# Nanobody design against a DUF2262 domain-containing protein

The target was the DUF2262 domain-containing protein of Pseudoglutamicibacter cumminsii.

Target sequence: MNYEFHDFETLVEIPGEGQVRLILSDDLDAAYAPLSPEMTARIAEALEKAPEWLAVARQRIREEFPDGEEPELTSVCVLSEPPEPLRFGVSFWLAEDRDHGRGLQFAATETEGYTVVEYGGAEVAFY

Starting nanobody, numbered sequentially along the chain: QVQLQESGGGLVQAGGSLRLSCTVSGRTFRAFDMGWFRQAAGKGREFVAAMRWSSGRTYHTDSVKGRFTISKDSAKNTMYLQMNSLKPEDTAVYYCAHGFLYDPRNDEYFGPNWGQGTQVTVSS

Predicted starting complex, target first:
Amino acid sequence: MNYEFHDFETLVEIPGEGQVRLILSDDLDAAYAPLSPEMTARIAEALEKAPEWLAVARQRIREEFPDGEEPELTSVCVLSEPPEPLRFGVSFWLAEDRDHGRGLQFAATETEGYTVVEYGGAEVAFY
Amino acid sequence: QVQLQESGGGLVQAGGSLRLSCTVSGRTFRAFDMGWFRQAAGKGREFVAAMRWSSGRTYHTDSVKGRFTISKDSAKNTMYLQMNSLKPEDTAVYYCAHGFLYDPRNDEYFGPNWGQGTQVTVSS
């Protein structure tokens, strides 16, 4: 559960996806200091729940590309810090749009999972 | 919301030098790489060089190491590619990119923001 960031990023293991880039938005105070225990714990929880939000993300991409190949997760970007609710972005490579990929932003709800709050090209994951 | 504008391309004889510039405006993400890609006629786009904007750390593809140097002027939000000892094989359209991502499974770079390109032609 310890994350050591260099240049705002580190590699993490995500179940079923292998190693993926974990990025802190440079808009966060947390990106410039050691993570608080609260910040660390909520990142770890989101990564452990990756099967849940990956299913949501891939279904959203499938709405645009119904016959497409499985999108490949490339990064997870943390977009908020306490006391704000968790918000994070995810980026994907796709065979169907190899130049731009796709990105989504999620807002975590208390007990009811993850809501897609933005969808677009991969840049959406970071802004 | 990022705008990229390249300049500095042109025609040069083998062994010569050129310096490309890429001016960045709009909202940027400081932790991301900026870089140069090139595309020769009839070929795919290939990675040339990149820089992590926050640290200034640089990377170059093997075929340009020692000949090309990437640098920045943070006050002008401008990235440069100094190209020395140019060869006919370097002939291509050179694209500036911001916030590009890498997919190791497919060995591909992709990203949200690309410039319009500037032609570099190296004559023998």

Every structure and binding outcome described here was predicted by computation, and none was measured.

Step 1. The starting nanobody received glutamate in place of Arg52 (CDR2) and isoleucine in place of Asp103 (CDR3). Arg52 had hydrogen-bonded to the backbone of target Asp7 and formed a salt bridge with Glu9, close to Arg21. Asp103 had rested against target Trp93 and the like-charged Glu72. Predicted binding was reduced, and the starting design remained the running best. No reliable pose emerged. Glu52 may have been repelled by the target's Asp7 and Glu9, but neither mutation was tested alone.

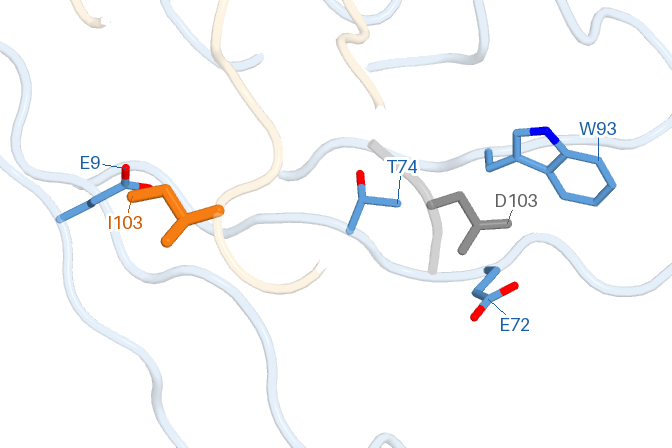
Isoleucine in place of Asp103, overlaid on the earlier pose, with the old side chain gray, the new one orange and target Glu9, Glu72, Thr74 and Trp93 blue. Each close-up shows one of several predicted models, with close polar atoms joined by dashes; the description keeps to bonds found in a majority of the models.

Step 2. Serine went in place of Phe29 (CDR1) and valine in place of Asn106 (CDR3). Phe29 had contacted target Ile23, Ser25, Asp26 and Phe126, while Asn106 had touched target Trp93 and hydrogen-bonded to Glu72. The predicted effect was strongly negative, and both mutations were dropped. The variant could not be placed with confidence. Losing either the large ring or the polar amide could have contributed.

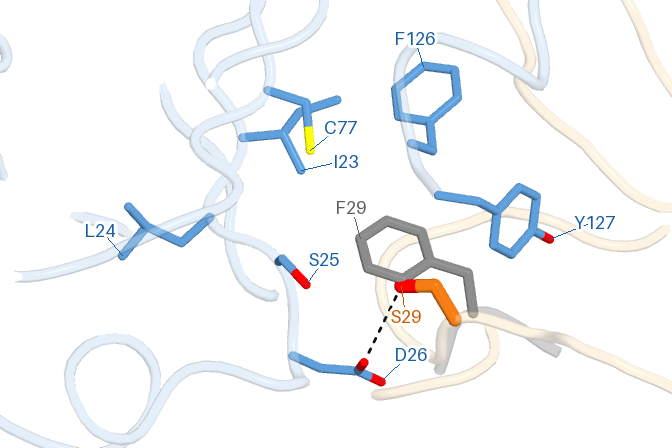
Serine in place of Phe29, with target Ile23, Ser25, Asp26, Phe126 and Tyr127.

Step 3. This step put threonine in place of Ser54 (CDR2) and glycine in place of Phe110 (CDR3). Ser54 had only grazed target Asp7 and Phe8, whereas Phe110 had nestled among target Thr74, Phe92, Trp93, Asp99 and Gly101. By the model, the variant was far less likely to bind, and it was discarded. Its pose was uncertain. The likelier cause was glycine, which would empty the space filled by the ring and loosen the loop.

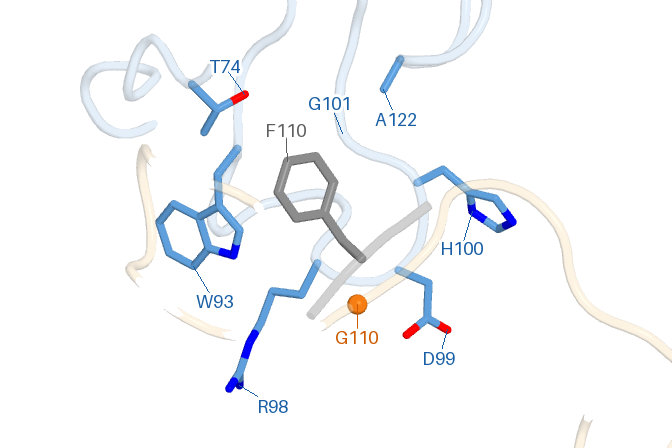
Glycine in place of Phe110, overlaid on the earlier pose, with target Thr74, Trp93, Asp99 and Gly101.

Step 4. The only mutation was leucine in place of Phe29, whose ring had lain against target Ile23, Ser25, Asp26 and Phe126. Predicted binding improved, making this the running best. Leu29 met target Glu123, Phe126 and Tyr127, and binder Arg27 moved its salt bridge from target Asp27 to Glu118. A smaller side chain that was still hydrophobic may have let CDR1 settle more favorably.

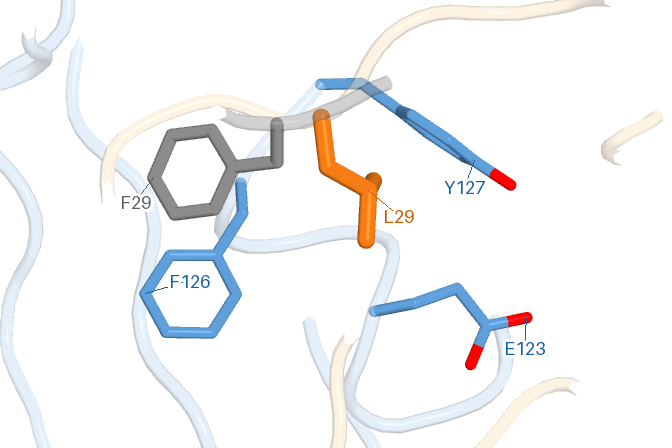
Leucine in place of Phe29, with the old binder overlaid on the new pose, beside target Glu123, Phe126 and Tyr127.

Step 5. Lysine in place of Arg52 was paired with glutamate in place of Leu101 (CDR3). Arg52 had engaged target Asp7 and Glu9, and Leu101 had leaned on target Phe126. The predicted effect was positive, and both were carried forward. Lys52 kept the salt bridge to Glu9 but lost the hydrogen bond to Asp7. Glu101 still touched Phe126 and added a salt bridge to target Arg21 and hydrogen bonds to target Ser75 and Ser91. Satisfying these polar groups plausibly explained the gain, although the glutamate was not tested separately.

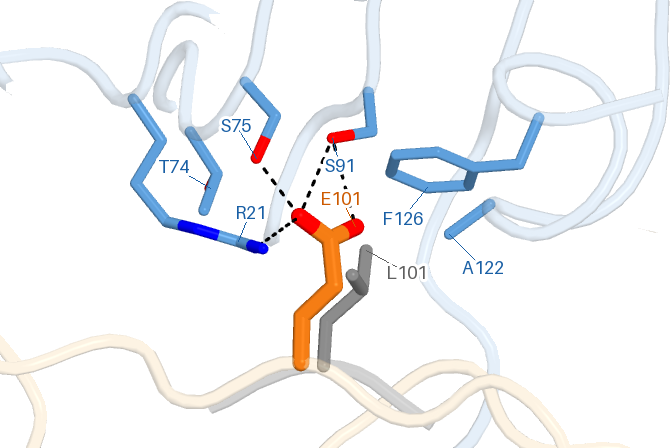
Glutamate in place of Leu101, with target Arg21, Ser75, Ser91 and Phe126.

Step 6. The binder took threonine in place of Arg30 (CDR1), leucine in place of Glu108 (CDR3) and valine in place of Phe110. Arg30 had formed salt bridges with target Asp26 and Asp27. Glu108 had paired with target Arg98 and hydrogen-bonded to Trp93, and Phe110 had sat against target Phe92 and Trp93. Predicted binding was sharply reduced, so the running best stood. There was no dependable pose, and the cost of removing charges could not be separated from that of removing the ring.

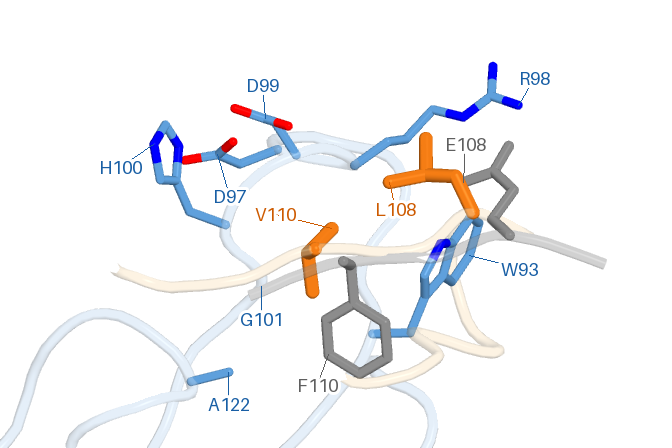
Valine in place of Phe110 and leucine in place of Glu108, overlaid on the earlier pose, with target Trp93, Arg98, Gly101 and Ala122.

Step 7. Tyrosine was tried in place of Glu101, which had linked target Arg21, Ser75 and Ser91 and touched Phe126. This single mutation made the nanobody far less likely to bind, by the model, and Glu101 stayed. The complex was too uncertain to show contacts. Tyrosine could not supply the salt bridge and was perhaps too bulky for this polar site.

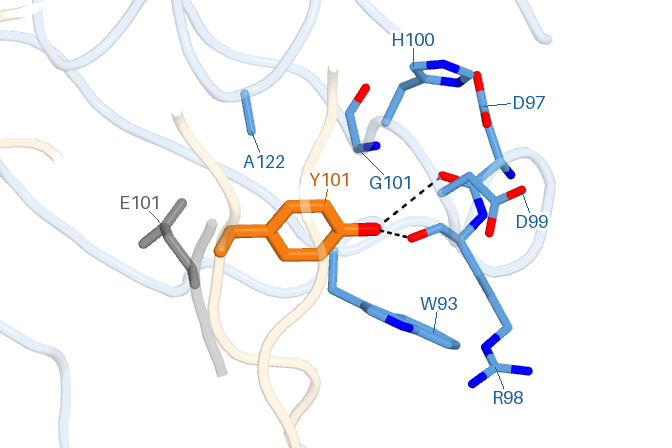
Tyrosine in place of Glu101, shown with target Trp93, Arg98, Asp99 and Ala122.

Step 8. CDR3 received asparagine in place of Arg105 and alanine in place of Pro112. Arg105 had formed a salt bridge with target Glu72 and hydrogen bonds to the backbones of target Glu17 and Leu73. Pro112 had only brushed target Asp99 and His100. Predicted binding was improved, and the pair entered the running best. Asn105 lay against Glu72 and hydrogen-bonded to it, while Ala112 remained marginal. These contacts did not explain the gain, though removing proline may have relaxed the loop.

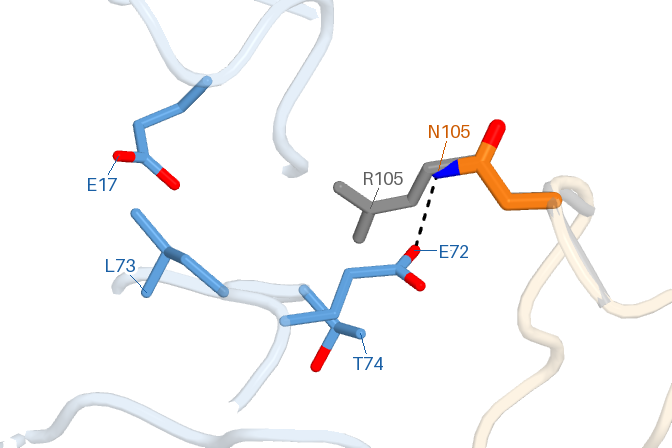
Asparagine in place of Arg105, with target Glu17, Glu72, Leu73 and Thr74.

Step 9. Two reversions, arginine in place of Lys52 and leucine in place of Glu101, accompanied serine in place of Asp103. Lys52 had paired with target Glu9, Glu101 had bonded to target Arg21, Ser75 and Ser91, and Asp103 had touched target Trp93 near Glu72. The predicted effect was negative, and none was kept. In a shifted pose, Arg52 and Ser103 hydrogen-bonded to target Asp7 and Glu72 respectively, but Leu101 scarcely reached Arg21. Losing the glutamate's network probably outweighed the new bonds.

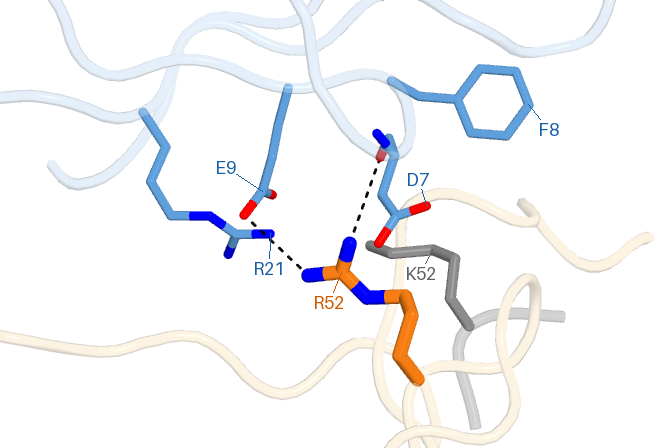
Arginine in place of Lys52, with target Asp7, Phe8, Glu9 and Arg21.

Step 10. Leucine went in place of Phe32 (CDR1), which had no stable contact in the running best, and alanine in place of Gly111 (CDR3), whose backbone had hydrogen-bonded to that of target Asp99. By the model, the variant was less likely to bind, and it was set aside. Leu32 reached target Phe126 and Ala111 kept the backbone bond, while other CDR1 contacts rearranged. The contacts offered no clear reason for the loss.

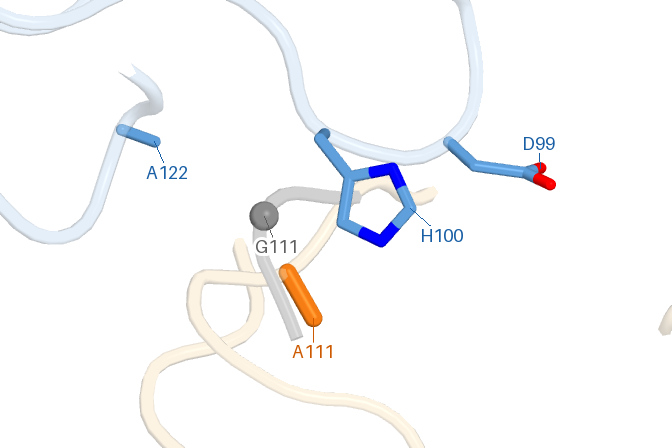
Alanine in place of Gly111, with target Asp99, His100 and Ala122.

Step 11. Methionine in place of Thr28 (CDR1) came with glutamate in place of Phe110. Thr28 had skimmed target Phe126 and Tyr127, while Phe110 had fitted among target Thr74, Phe92, Trp93, Gly101 and Ala122. Predicted binding was greatly reduced, and both were rejected. No trustworthy pose resulted. A carboxylate would probably be costly to bury beside the target's aromatic residues, although methionine may also have contributed.

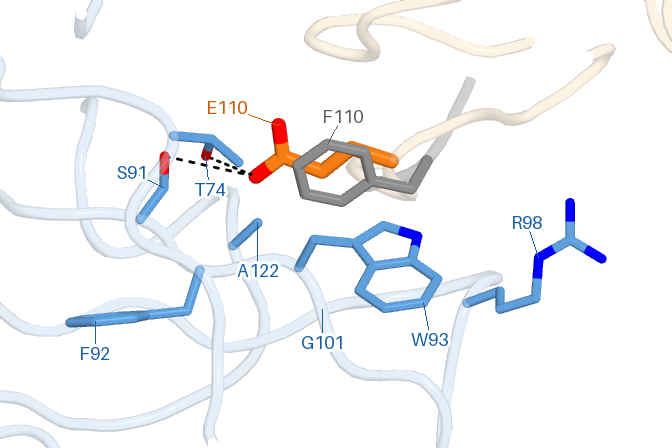
Glutamate in place of Phe110, with target Thr74, Phe92, Trp93, Gly101 and Ala122.

Step 12. Alanine alone went in place of Asp103, which had touched target Trp93 and sat near the like-charged Glu72. Predicted binding was essentially unchanged, and the running best kept aspartate. Ala103 still met Trp93, suggesting that the carboxylate was neither a net help nor a serious liability.

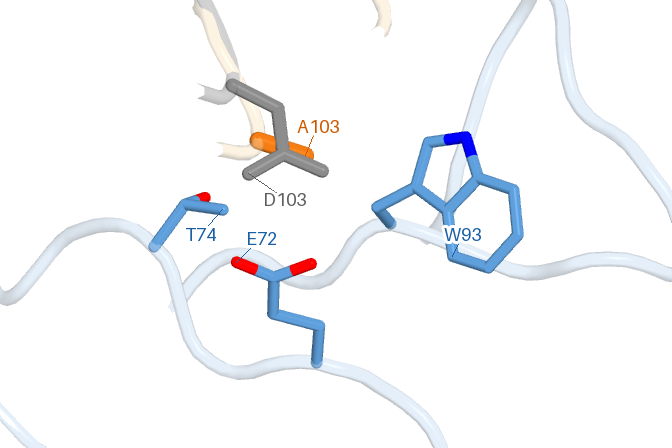
Alanine in place of Asp103, with target Glu72, Thr74 and Trp93.

Step 13. This step combined glycine in place of Glu108 with alanine in place of Gly111. Glu108 had engaged target Trp93 and Arg98, and Gly111 the backbone of target Asp99. The predicted effect was strongly negative, leaving the running best as it was. The pose shifted and Gly108 made no lasting contact, whereas Ala111 preserved the backbone bond. That pointed to the lost glutamate as the likelier cause, without isolating it.

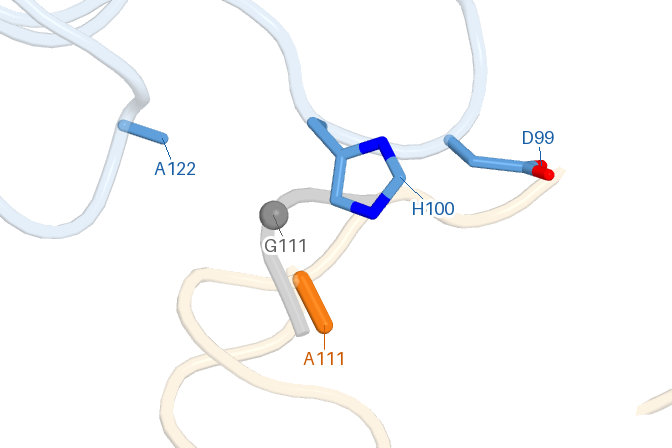
Alanine in place of Gly111, beside target Asp99, His100 and Ala122.

Step 14. Methionine was put in place of Glu108, the partner of target Trp93 and Arg98, and serine in place of Phe110, which had lain against target Phe92, Trp93 and their neighbors. The model made this variant far less likely to bind, and it was dropped. In an altered pose, Met108 touched Trp93 but offered no salt bridge, and Ser110 made only glancing contacts. Methionine's packing apparently could not make up for the missing charge and ring.

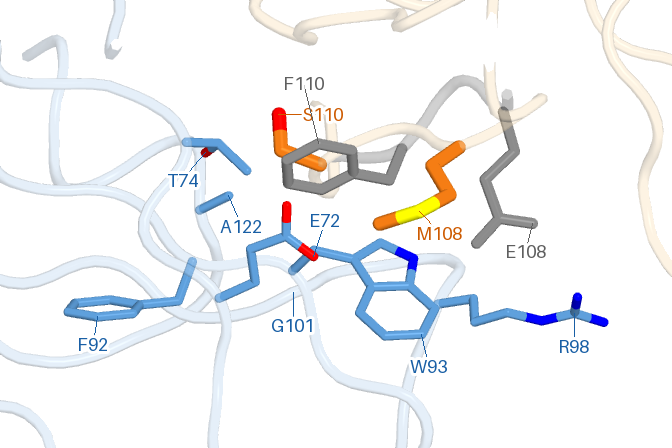
Serine in place of Phe110 and methionine in place of Glu108, with target Thr74, Phe92, Trp93 and Arg98.

Step 15. The binder received leucine in place of Phe32, isoleucine in place of Phe100 (CDR3) and alanine in place of Gly111. Neither phenylalanine had touched the target consistently, and Gly111 had bonded to the backbone of target Asp99. Predicted binding improved, and all three joined the running best. Leu32 met target Phe126, Ala111 kept the backbone bond, and Ile100 just grazed target Arg21. Only Ile100 distinguished this variant from that of step 10, so it made the difference in this combination. With so little direct contact, it may have acted by changing how the loops packed together.

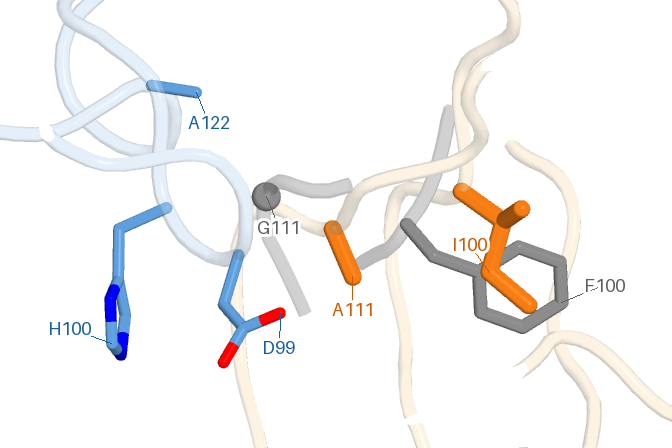
Alanine in place of Gly111 and isoleucine in place of Phe100, with target Asp99, His100 and Ala122.

Step 16. Lysine went in place of Leu29, valine in place of Asn106 and histidine in place of Ala111. Leu29 had by then only brushed target Asp26, Asn106 had rested on target Trp93, and Ala111 had held the backbone bond to target Asp99. Predicted binding was much reduced, and none was retained. Lys29 formed salt bridges with target Asp26 and Asp27, but Val106 lost steady contact, and His111 lay against target Asp99 and His100 without the backbone bond. The CDR3 losses may have outweighed the new charge pairs.

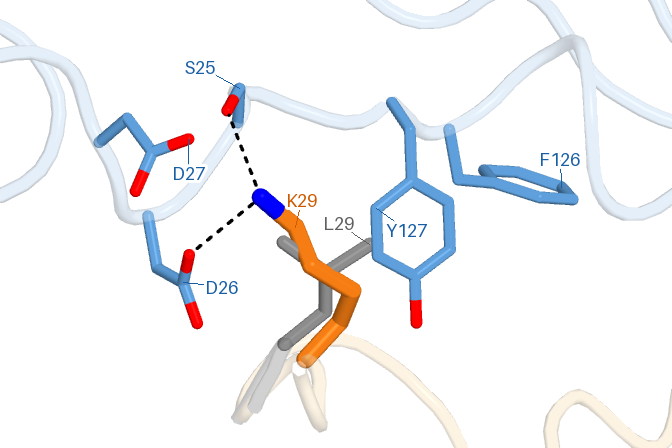
Lysine in place of Leu29, with target Ser25, Asp26, Asp27 and Tyr127.

The best design overall came from step 15 and was, by the model, far more likely to bind than the start, with a confidently predicted interface. Its changed residues were Leu29, Leu32, Lys52, Ile100, Glu101, Asn105, Ala111 and Ala112.

Final sequence: QVQLQESGGGLVQAGGSLRLSCTVSGRTLRALDMGWFRQAAGKGREFVAAMKWSSGRTYHTDSVKGRFTISKDSAKNTMYLQMNSLKPEDTAVYYCAHGIEYDPNNDEYFAANWGQGTQVTVSS

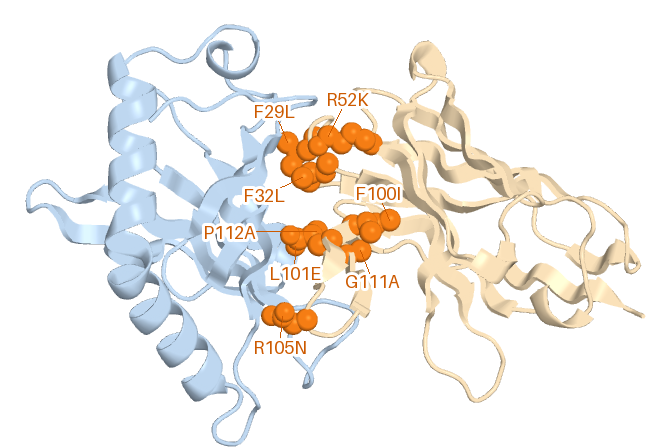
The whole final complex, with the target pale blue, the binder pale orange and the side chains that differ from the start as orange spheres.

The predictions favored an interface carried by three CDR3 side chains. Position 101 suited a glutamate that paired with target Arg21 and hydrogen-bonded to Thr74, Ser75 and Ser91. Position 108 suited another glutamate, lying on target Trp93 and paired with Arg98. Position 110 suited a phenylalanine set against target Phe92 and Trp93. Every variant that changed 108 or 110 fared far worse, though each carried more than one mutation.

Around this core, the predictions favored a positive residue at binder position 52, facing target Asp7 and Glu9, and a small one at 111 that preserved the backbone bond to target Asp99. Leucine was preferred to phenylalanine at 29, and Leu32 with Ala111 paid off only alongside Ile100. Position 103 tolerated alanine, and 105 did not need a charge when accompanied by Ala112.

The predictions argued against tyrosine at 101 and, from combined mutations, against small or charged residues at 110, uncharged ones at 108, glutamate at 52, valine at 106 and histidine at 111. New salt bridges from CDR1 did not rescue predicted binding when CDR3 contacts were lost.